The target is a DUF1905 domain-containing protein from Cryobacterium zongtaii: MGPTFTFTTALWNTESMNAWVFVSLPADQSDEIRELTDGLRVGFGSQRVRVAINDSRWATSIFPESATGRFVLPVKKAIRQAEKIDVGDTATVTVELVL

The starting binder is a nanobody: QVQLVESGGGLVQPGRSLRLSCAASGYTISDSLMAWYRQAPGKQRELVASILDSDDTYYADSVKGRFTISRDNGKNTVYLQMNSLKPEDTAVYYCNVFLTDYWGQGTQVTVSS

Co-folded model of the target and the binder:
Amino acid sequence: MGPTFTFTTALWNTESMNAWVFVSLPADQSDEIRELTDGLRVGFGSQRVRVAINDSRWATSIFPESATGRFVLPVKKAIRQAEKIDVGDTATVTVELVL
Amino acid sequence: QVQLVESGGGLVQPGRSLRLSCAASGYTISDSLMAWYRQAPGKQRELVASILDSDDTYYADSVKGRFTISRDNGKNTVYLQMNSLKPEDTAVYYCNVFLTDYWGQGTQVTVSS
């Protein structure tokens, strides 16, 4: 079981009325993840994770956001529909690193 | 250093097709979130399409059904297949590593009768 992080934050979307919706990991947790995974991340610095929101569990990647230094996590439409959350709503998210 | 180079733009008549390419160097794009944006003169840059490392895709409503984003990790390249082009698709098209400052210099697409 890899390192696990829990946070509560609002869902947000990208600038131009698109379908992709994200949550941002807190800066301190993002720094810790970056430190734990130094040298292990692929591409432009993504990190594979297992995610939990309420009853939903899925695997995805978190991606670095240059402007903030935080990781962001995409929240698929199917998850948003199952959990009845969308842009502007707050969710408690648990992220487990897959090392 | 990371470089993104777009190609494949040009002048075409309405109803025709173009395929844009974005070749990346300096890093591999596998497991990256890649995007195509466009900017017409006097307008704000807008997200056209994006592709996750899982190959899940997003398309702006204005291009859905006509454009297809894809990638070839072996060639470290992302593509935008643009079918049924319309004059309103006229813009400079940019490749971007989503949510980063890594941008290409753009390729011009002009759709004109």

Residues are numbered sequentially along each chain, without an antibody numbering scheme. The site on the target combines strand residues, including F22, R48, F63, E65 and P74, with loop residues, including W20, F44, S46, S66 and K76. At the start, the binder's CDR1 and CDR3 loops both reach target F22 and F44, while CDR2 lies against target W20.

All structures and binding effects here are computed predictions, and experiments might show something different. Each mutant is built on and compared with the parent sequence, meaning the best design so far.

Q: Binder L33 in CDR1 rests against target F22 and F63. What does L33F do?

A: The predicted effect is positive, and L33F enters the parent sequence. The phenylalanine keeps those partners and also reaches target W20, so the larger ring probably fills this aromatic patch more fully.

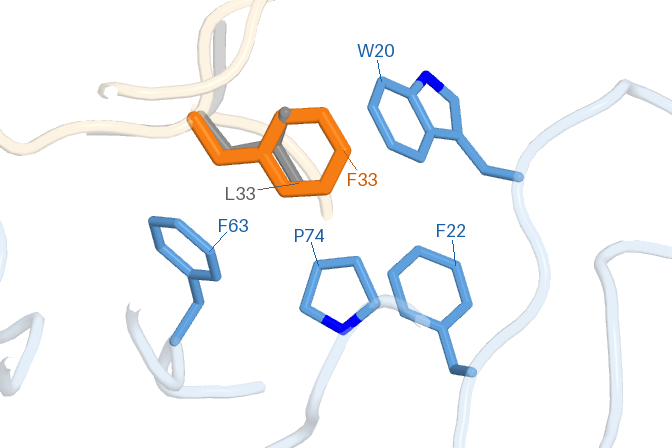
L33F with target W20, F22, F63 and P74, showing the old side chain in gray, the new one in orange and target residues in blue. The close-ups each come from a single predicted structure, whose polar contacts are dashed; only those that persist from model to model count as bonds in the text.

Q: In CDR2, binder D56 forms a salt bridge with target K76. How does D56R fare?

A: Its predicted effect is negative. The arginine lies against target W20, and binder F98 picks up target M17, but the salt bridge is gone. Placing a positive charge near a lysine is the likely cost.

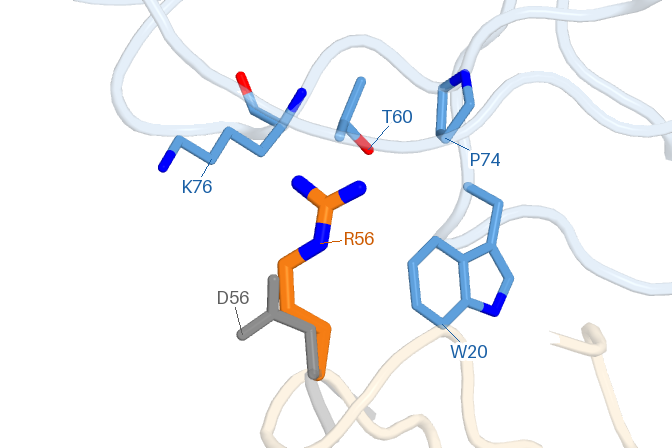
D56R with target W20, T60, P74 and K76.

Q: Binder F98 and L99 in CDR3 both contact target F22, and L99 also meets target E65 and shares a backbone hydrogen bond with S66. What follows from F98D with L99F?

A: The predicted effect is negative, and the binder shifts position. D98 now meets target F63, while F99 meets target M17, F22 and F63. Binder T100 gains target F44, but CDR1 loses contacts with target V42, F44 and S46, and position 99 loses its backbone bond. The rearrangement seems to cost more than it returns.

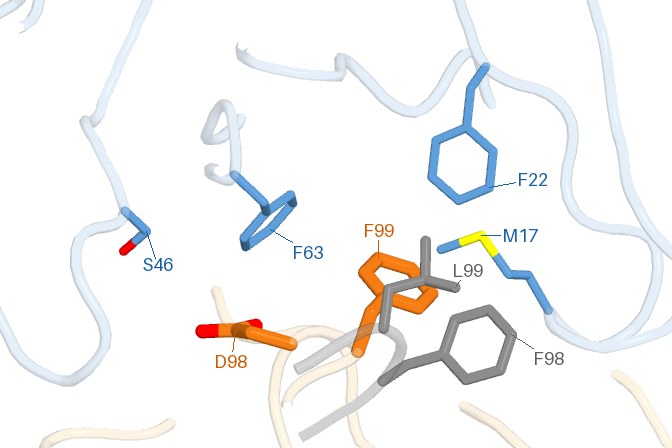
F98D and L99F with target M17, F22, S46 and F63, the old binder overlaid on the new pose.

Q: Binder I29 grazes target F44, while binder L52 nestles among target W20, F63 and P74. What happens with I29K and L52V?

A: Together they have a negative predicted effect. K29 only brushes target V42, V52 keeps just target W20, and contacts elsewhere with target V42, S61 and F22 disappear. Valine may be too short to span this hydrophobic surface, though the lysine could also contribute.

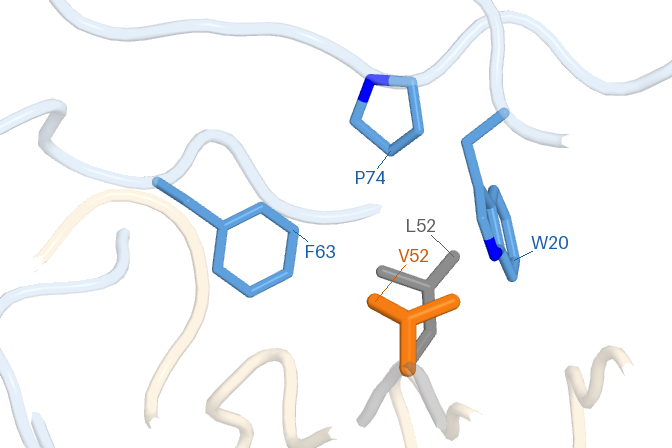
L52V with target W20, F63 and P74.

Q: Binder S50 in CDR2 makes a hydrogen bond to target W20. What about S50Y?

A: The predicted effect is strongly negative. No reliable bound arrangement emerges, so the new contacts are unknown. A plausible reading is that a tyrosine ring cannot fit where the small serine sits.

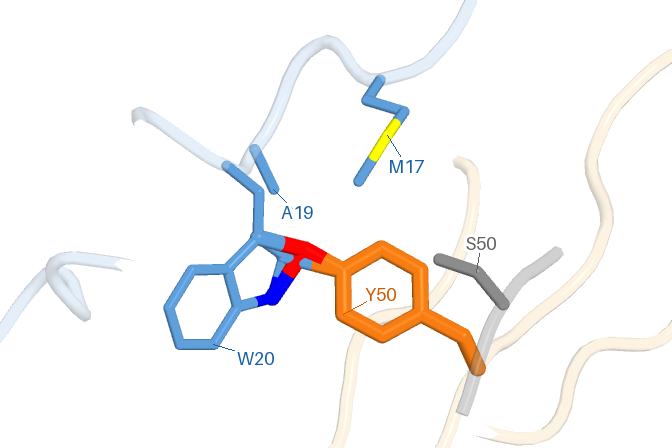
S50Y with target M17, A19 and W20.

Q: Binder S54 lightly touches target K76, and binder V97 leans on target F44. What do S54T and V97L bring?

A: This mutant's predicted effect is negative. T54 skims target A59 and T60, and L97 stays on target F44, but binder S32 loses its packing against that ring. The added bulk may disturb the fit, although neither mutation is tested alone.

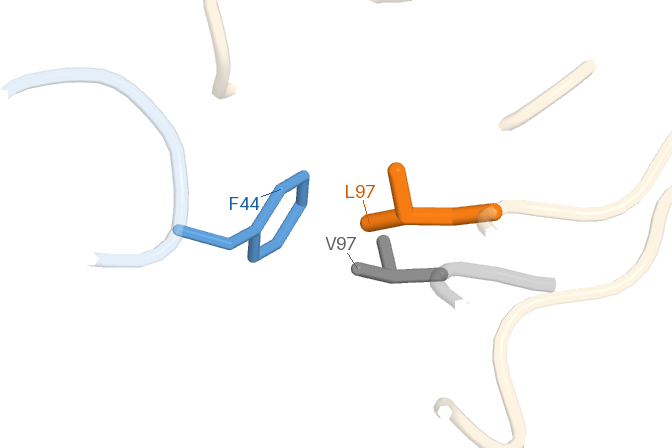
V97L with target F44.

Q: In CDR3, F98 sits against target F22, and T100 just reaches target P64 and S66. What comes of F98N plus T100N?

A: The effect is predicted to be negative. N98 contacts target F63 and hydrogen-bonds to the F44 backbone, N100 grazes target S66, and binder I29 settles onto target F44. However, binder L99 leaves target E65, and the backbone bonds from binder L99 and D101 to target S66 vanish. Those losses probably outweigh the gains.

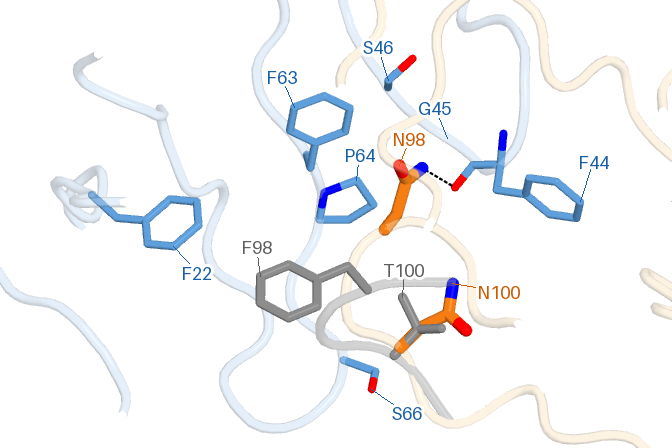
F98N and T100N with target F22, F44, G45, S46, F63, P64 and S66.

Q: Binder D53 makes a salt bridge to target R48, a hydrogen bond to S61 and a contact with F63. Binder L99 engages target F22, E65 and S66. How do D53Q and L99Q compare?

A: Their predicted effect is negative. Q53 rests on target T60 and S61, Q99 retains only target E65, and binder D101 loses its backbone bond to target S66. The glutamines replace a charge in one loop and a hydrophobic group in another, and either change could be responsible.

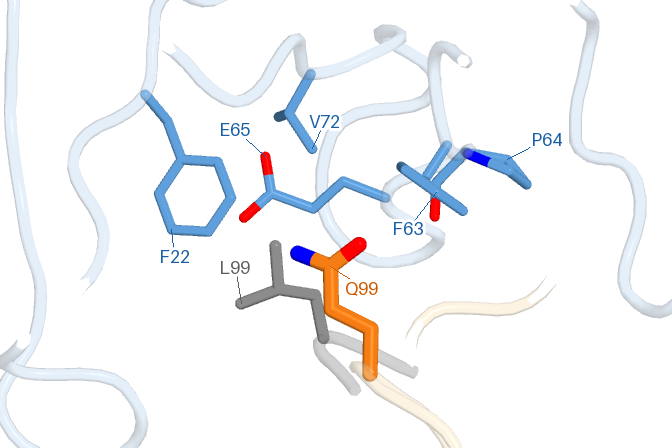
L99Q with target F22, F63, P64, E65 and V72.

Q: Binder T100 skims target P64 and S66, and binder D101 has a backbone hydrogen bond to S66. What is the result of T100N with D101N?

A: The predicted effect is negative. N100 keeps its light contacts, but N101 now only grazes target S66. Binder D56 also loses its bridge to target K76, and binder L99 leaves target F22, suggesting that even conservative mutations can unsettle other parts of the interface.

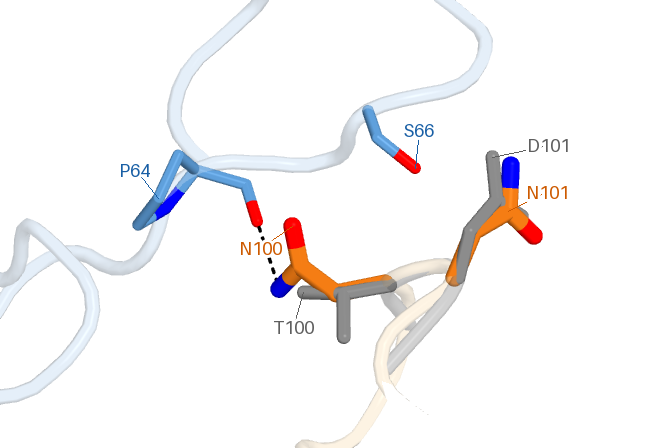
T100N and D101N with target P64 and S66.

Q: Binder Y27 in CDR1 covers target G43 and F44, while T57 in CDR2 hardly reaches target W20. What do Y27M and T57L do?

A: The predicted effect is about neutral, so the parent sequence still carries only L33F. Both new residues keep the old contacts, while binder F98 gains target W20 and binder D53 loses its bond to target S61. Position 27 appears able to pack without an aromatic ring.

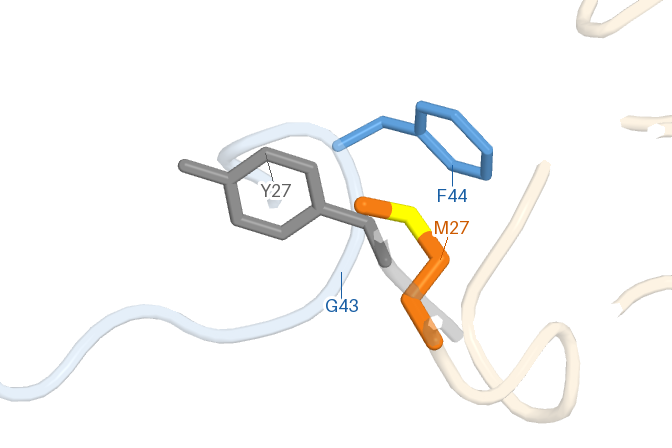
Y27M with target G43 and F44.

Q: Binder Y58 in CDR2 lies along target N18, A19 and W20, and binder D101 has its backbone bond to target S66. What happens with Y58K and D101N?

A: The predicted effect is strongly positive, and both mutations join the parent sequence. K58 and N101 preserve those contacts, while binder S54 gains a hydrogen bond to target K76 and binder S32 loosens from target F44. These modest changes do not explain so large a gain. D101N also appeared in a losing mutant, which hints at a role for Y58K without isolating it.

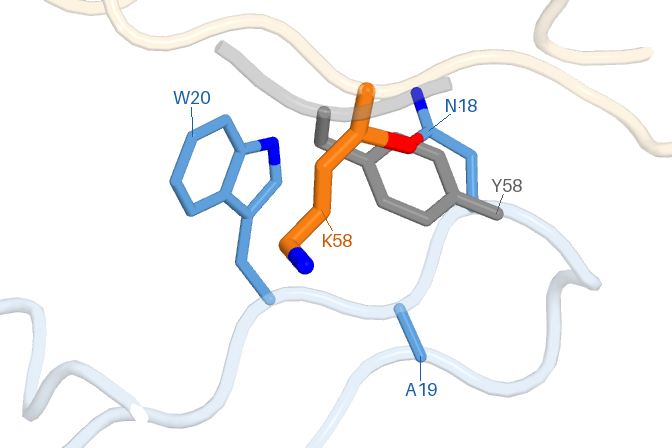
Y58K with target N18, A19 and W20.

Q: In CDR1, T28 brushes target G43 and F44, and S32 brushes target F44 and F63. How do T28S and S32A fare?

A: The pair has a positive predicted effect and is carried forward. The same light contacts remain, while binder framework residue D61 gains a hydrogen bond to target N18 and binder L99 leaves target F22. Smaller side chains may let the loop settle more comfortably, but the local contacts offer no clear explanation.

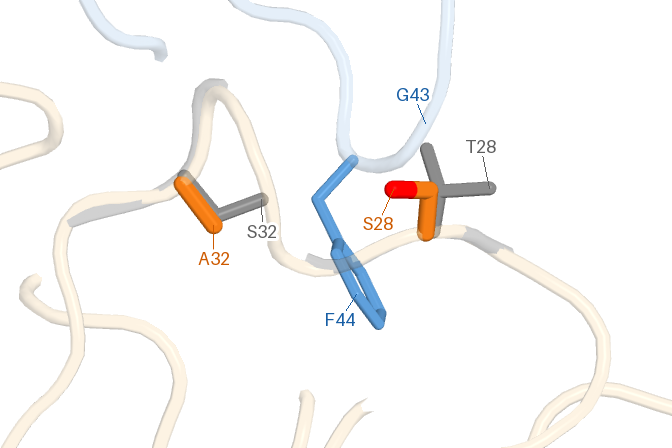
T28S and S32A with target G43 and F44.

Q: Binder S54 now hydrogen-bonds to target K76. What does S54D change?

A: The predicted effect is roughly neutral, and the parent sequence stays. D54 forms a salt bridge with target K76, binder D56 presses against that lysine, and binder L99 regains target F22. Because D56 already supplies a nearby negative charge, another may add little.

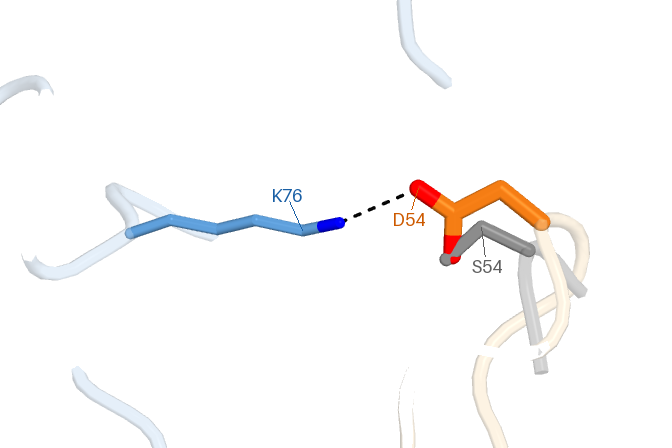
S54D with target K76.

Q: Binder F33 sits among target W20, F22 and F63, while binder D53 bonds to target S61 and touches F63. What follows from F33R with D53N?

A: A strongly negative effect is predicted. R33 keeps target F63 and bonds to the P64 backbone but gives up W20 and F22, and N53 keeps only the bond to target S61. New packing by binder A32, F98 and L99 does not compensate. A charge in the aromatic patch is the likely problem, though D53N may share the blame.

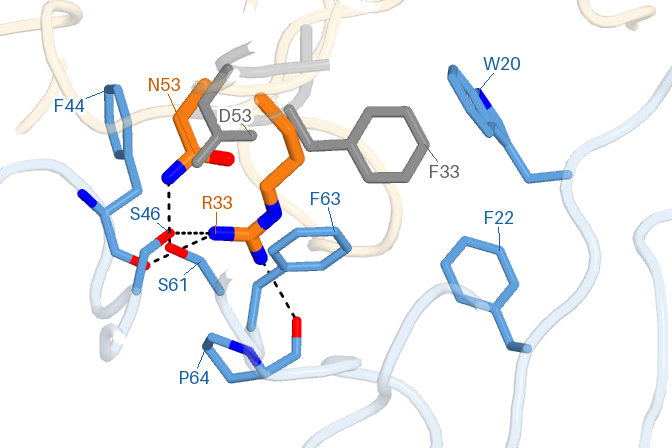
F33R and D53N with target W20, F22, F44, S46, S61, F63 and P64.

Q: Binder Y27 rests on target G43 and F44, and binder N101 makes a backbone bond to target S66. What about Y27E with N101Y?

A: The predicted effect is essentially neutral, and neither is kept. E27 retains the packing and adds a hydrogen bond to the target G43 backbone, while Y101 keeps the bond to target S66 and also leans on it. Both positions seem tolerant, perhaps because their contacts do not require a particular side chain.

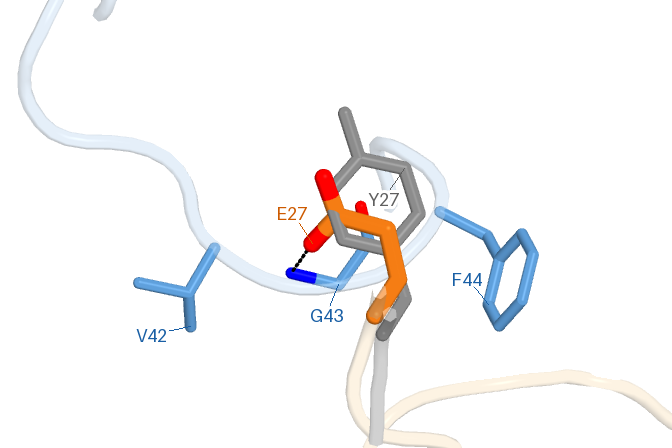
Y27E with target V42, G43 and F44.

Q: Binder S30 has no lasting target contact, while binder D53 bonds to target S61 and touches F63. What do S30E and D53P do?

A: Their predicted effect is positive, and this mutant becomes the parent sequence. P53 keeps target F63 without the hydrogen bond, E30 grazes target R48, and binder D31 gains a salt bridge to that arginine. Proline may steady CDR2 while a more acidic CDR1 suits R48, but their contributions cannot be separated.

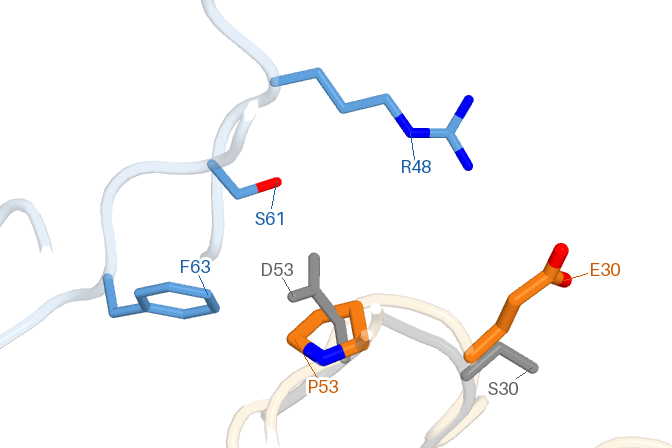
S30E and D53P with target R48, S61 and F63.

Q: Binder L99 contacts target E65 and the S66 backbone, and binder Y102 lies against target F44. What comes of L99F with Y102D?

A: The predicted effect is strongly negative. F99 keeps its contacts and adds target W12, T14, F22 and V72, but D102 scarcely reaches target F44. Binder D56 loses its bridge to target K76, and binder N101 its bond to target S66. Uncovering F44 may be costly, or the larger residue at 99 may push the binder out of place.

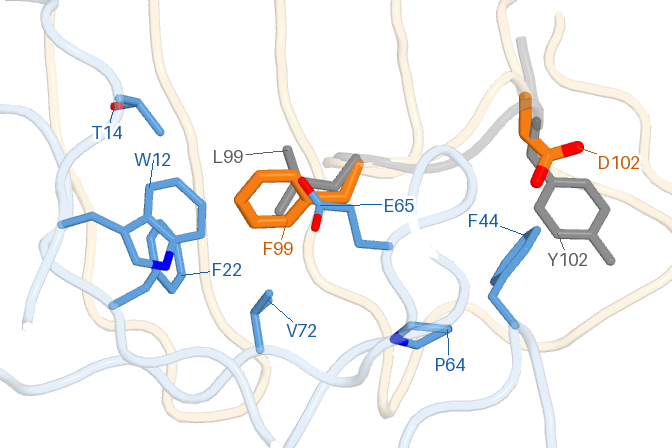
L99F and Y102D with target W12, T14, F22, F44, P64, E65 and V72.

Q: Binder D55 in CDR2 makes no consistent contact with the target. How does D55G fare?

A: The predicted effect is about neutral, leaving the parent sequence unchanged. Glycine finds no steady partner either, so this side chain probably contributes little to the interface.

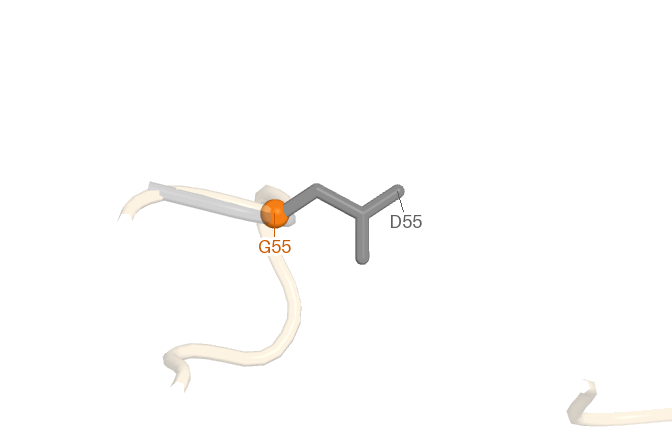
D55G, with no target residue close enough to draw.

Q: Binder L52 contacts target W20, F63 and P74, and binder Y102 contacts target F44. What happens with L52I and Y102I?

A: This mutant has a strongly negative predicted effect. I102 still meets target F44, but I52 keeps only target W20, and binder D56 loses its bridge to target K76. Valine at 52 gave up the same packing, suggesting that branching next to the backbone fits poorly here, although neither replacement is tested alone.

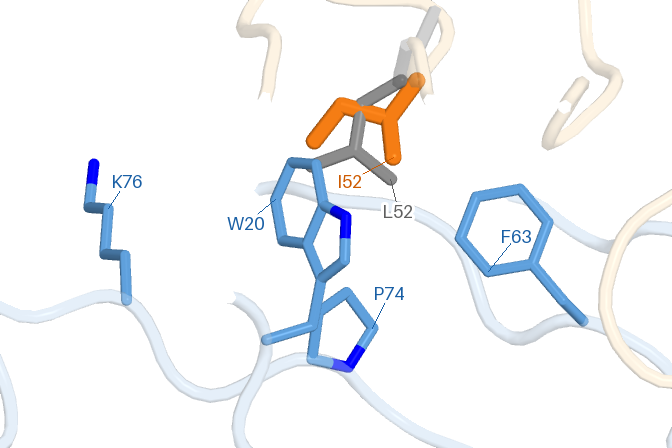
L52I with target W20, F63, P74 and K76.

The best design overall carries T28S, S30E, S32A, L33F, D53P, Y58K and D101N. Their combined predicted effect relative to the start is strongly positive, and the interface is modelled with confidence.

Its sequence is: QVQLVESGGGLVQPGRSLRLSCAASGYSIEDAFMAWYRQAPGKQRELVASILPSDDTKYADSVKGRFTISRDNGKNTVYLQMNSLKPEDTAVYYCNVFLTNYWGQGTQVTVSS

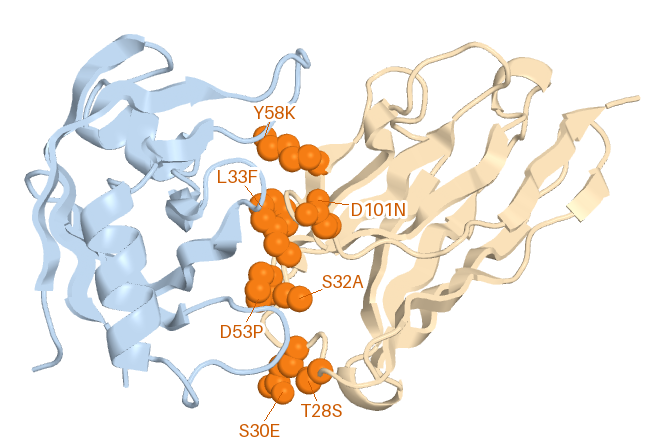
The whole final complex, with the target in pale blue, the binder in pale orange and side chains that differ from the start as orange spheres.

Against this target, the predictions favor a binder that covers the aromatic residues with well-fitting hydrophobic side chains. The clearest case is phenylalanine at binder position 33, against target W20, F22 and F63. Paired mutations also support keeping leucine at 52 against target W20, F63 and P74, phenylalanine at 98 against target F22, and valine at 97 and tyrosine at 102 around target F44.

Around that core, they favor a small hydrogen-bonding serine at binder position 50, acidic residues at 56 and 31 facing target K76 and R48, and backbone bonds from binder L99 and N101 to target S66. Lysine at 58, proline at 53, glutamate at 30 and small residues at 28 and 32 are favored in the combinations tried, while positions 27 and 55 appear tolerant.

The predictions argue against a bulky ring at binder position 50, arginine at 56 and, less directly, arginine at 33, valine or isoleucine at 52, polar replacements at 98 or 99, and phenylalanine at 99. They give little reward for extra contacts that come at the expense of established packing and backbone bonds.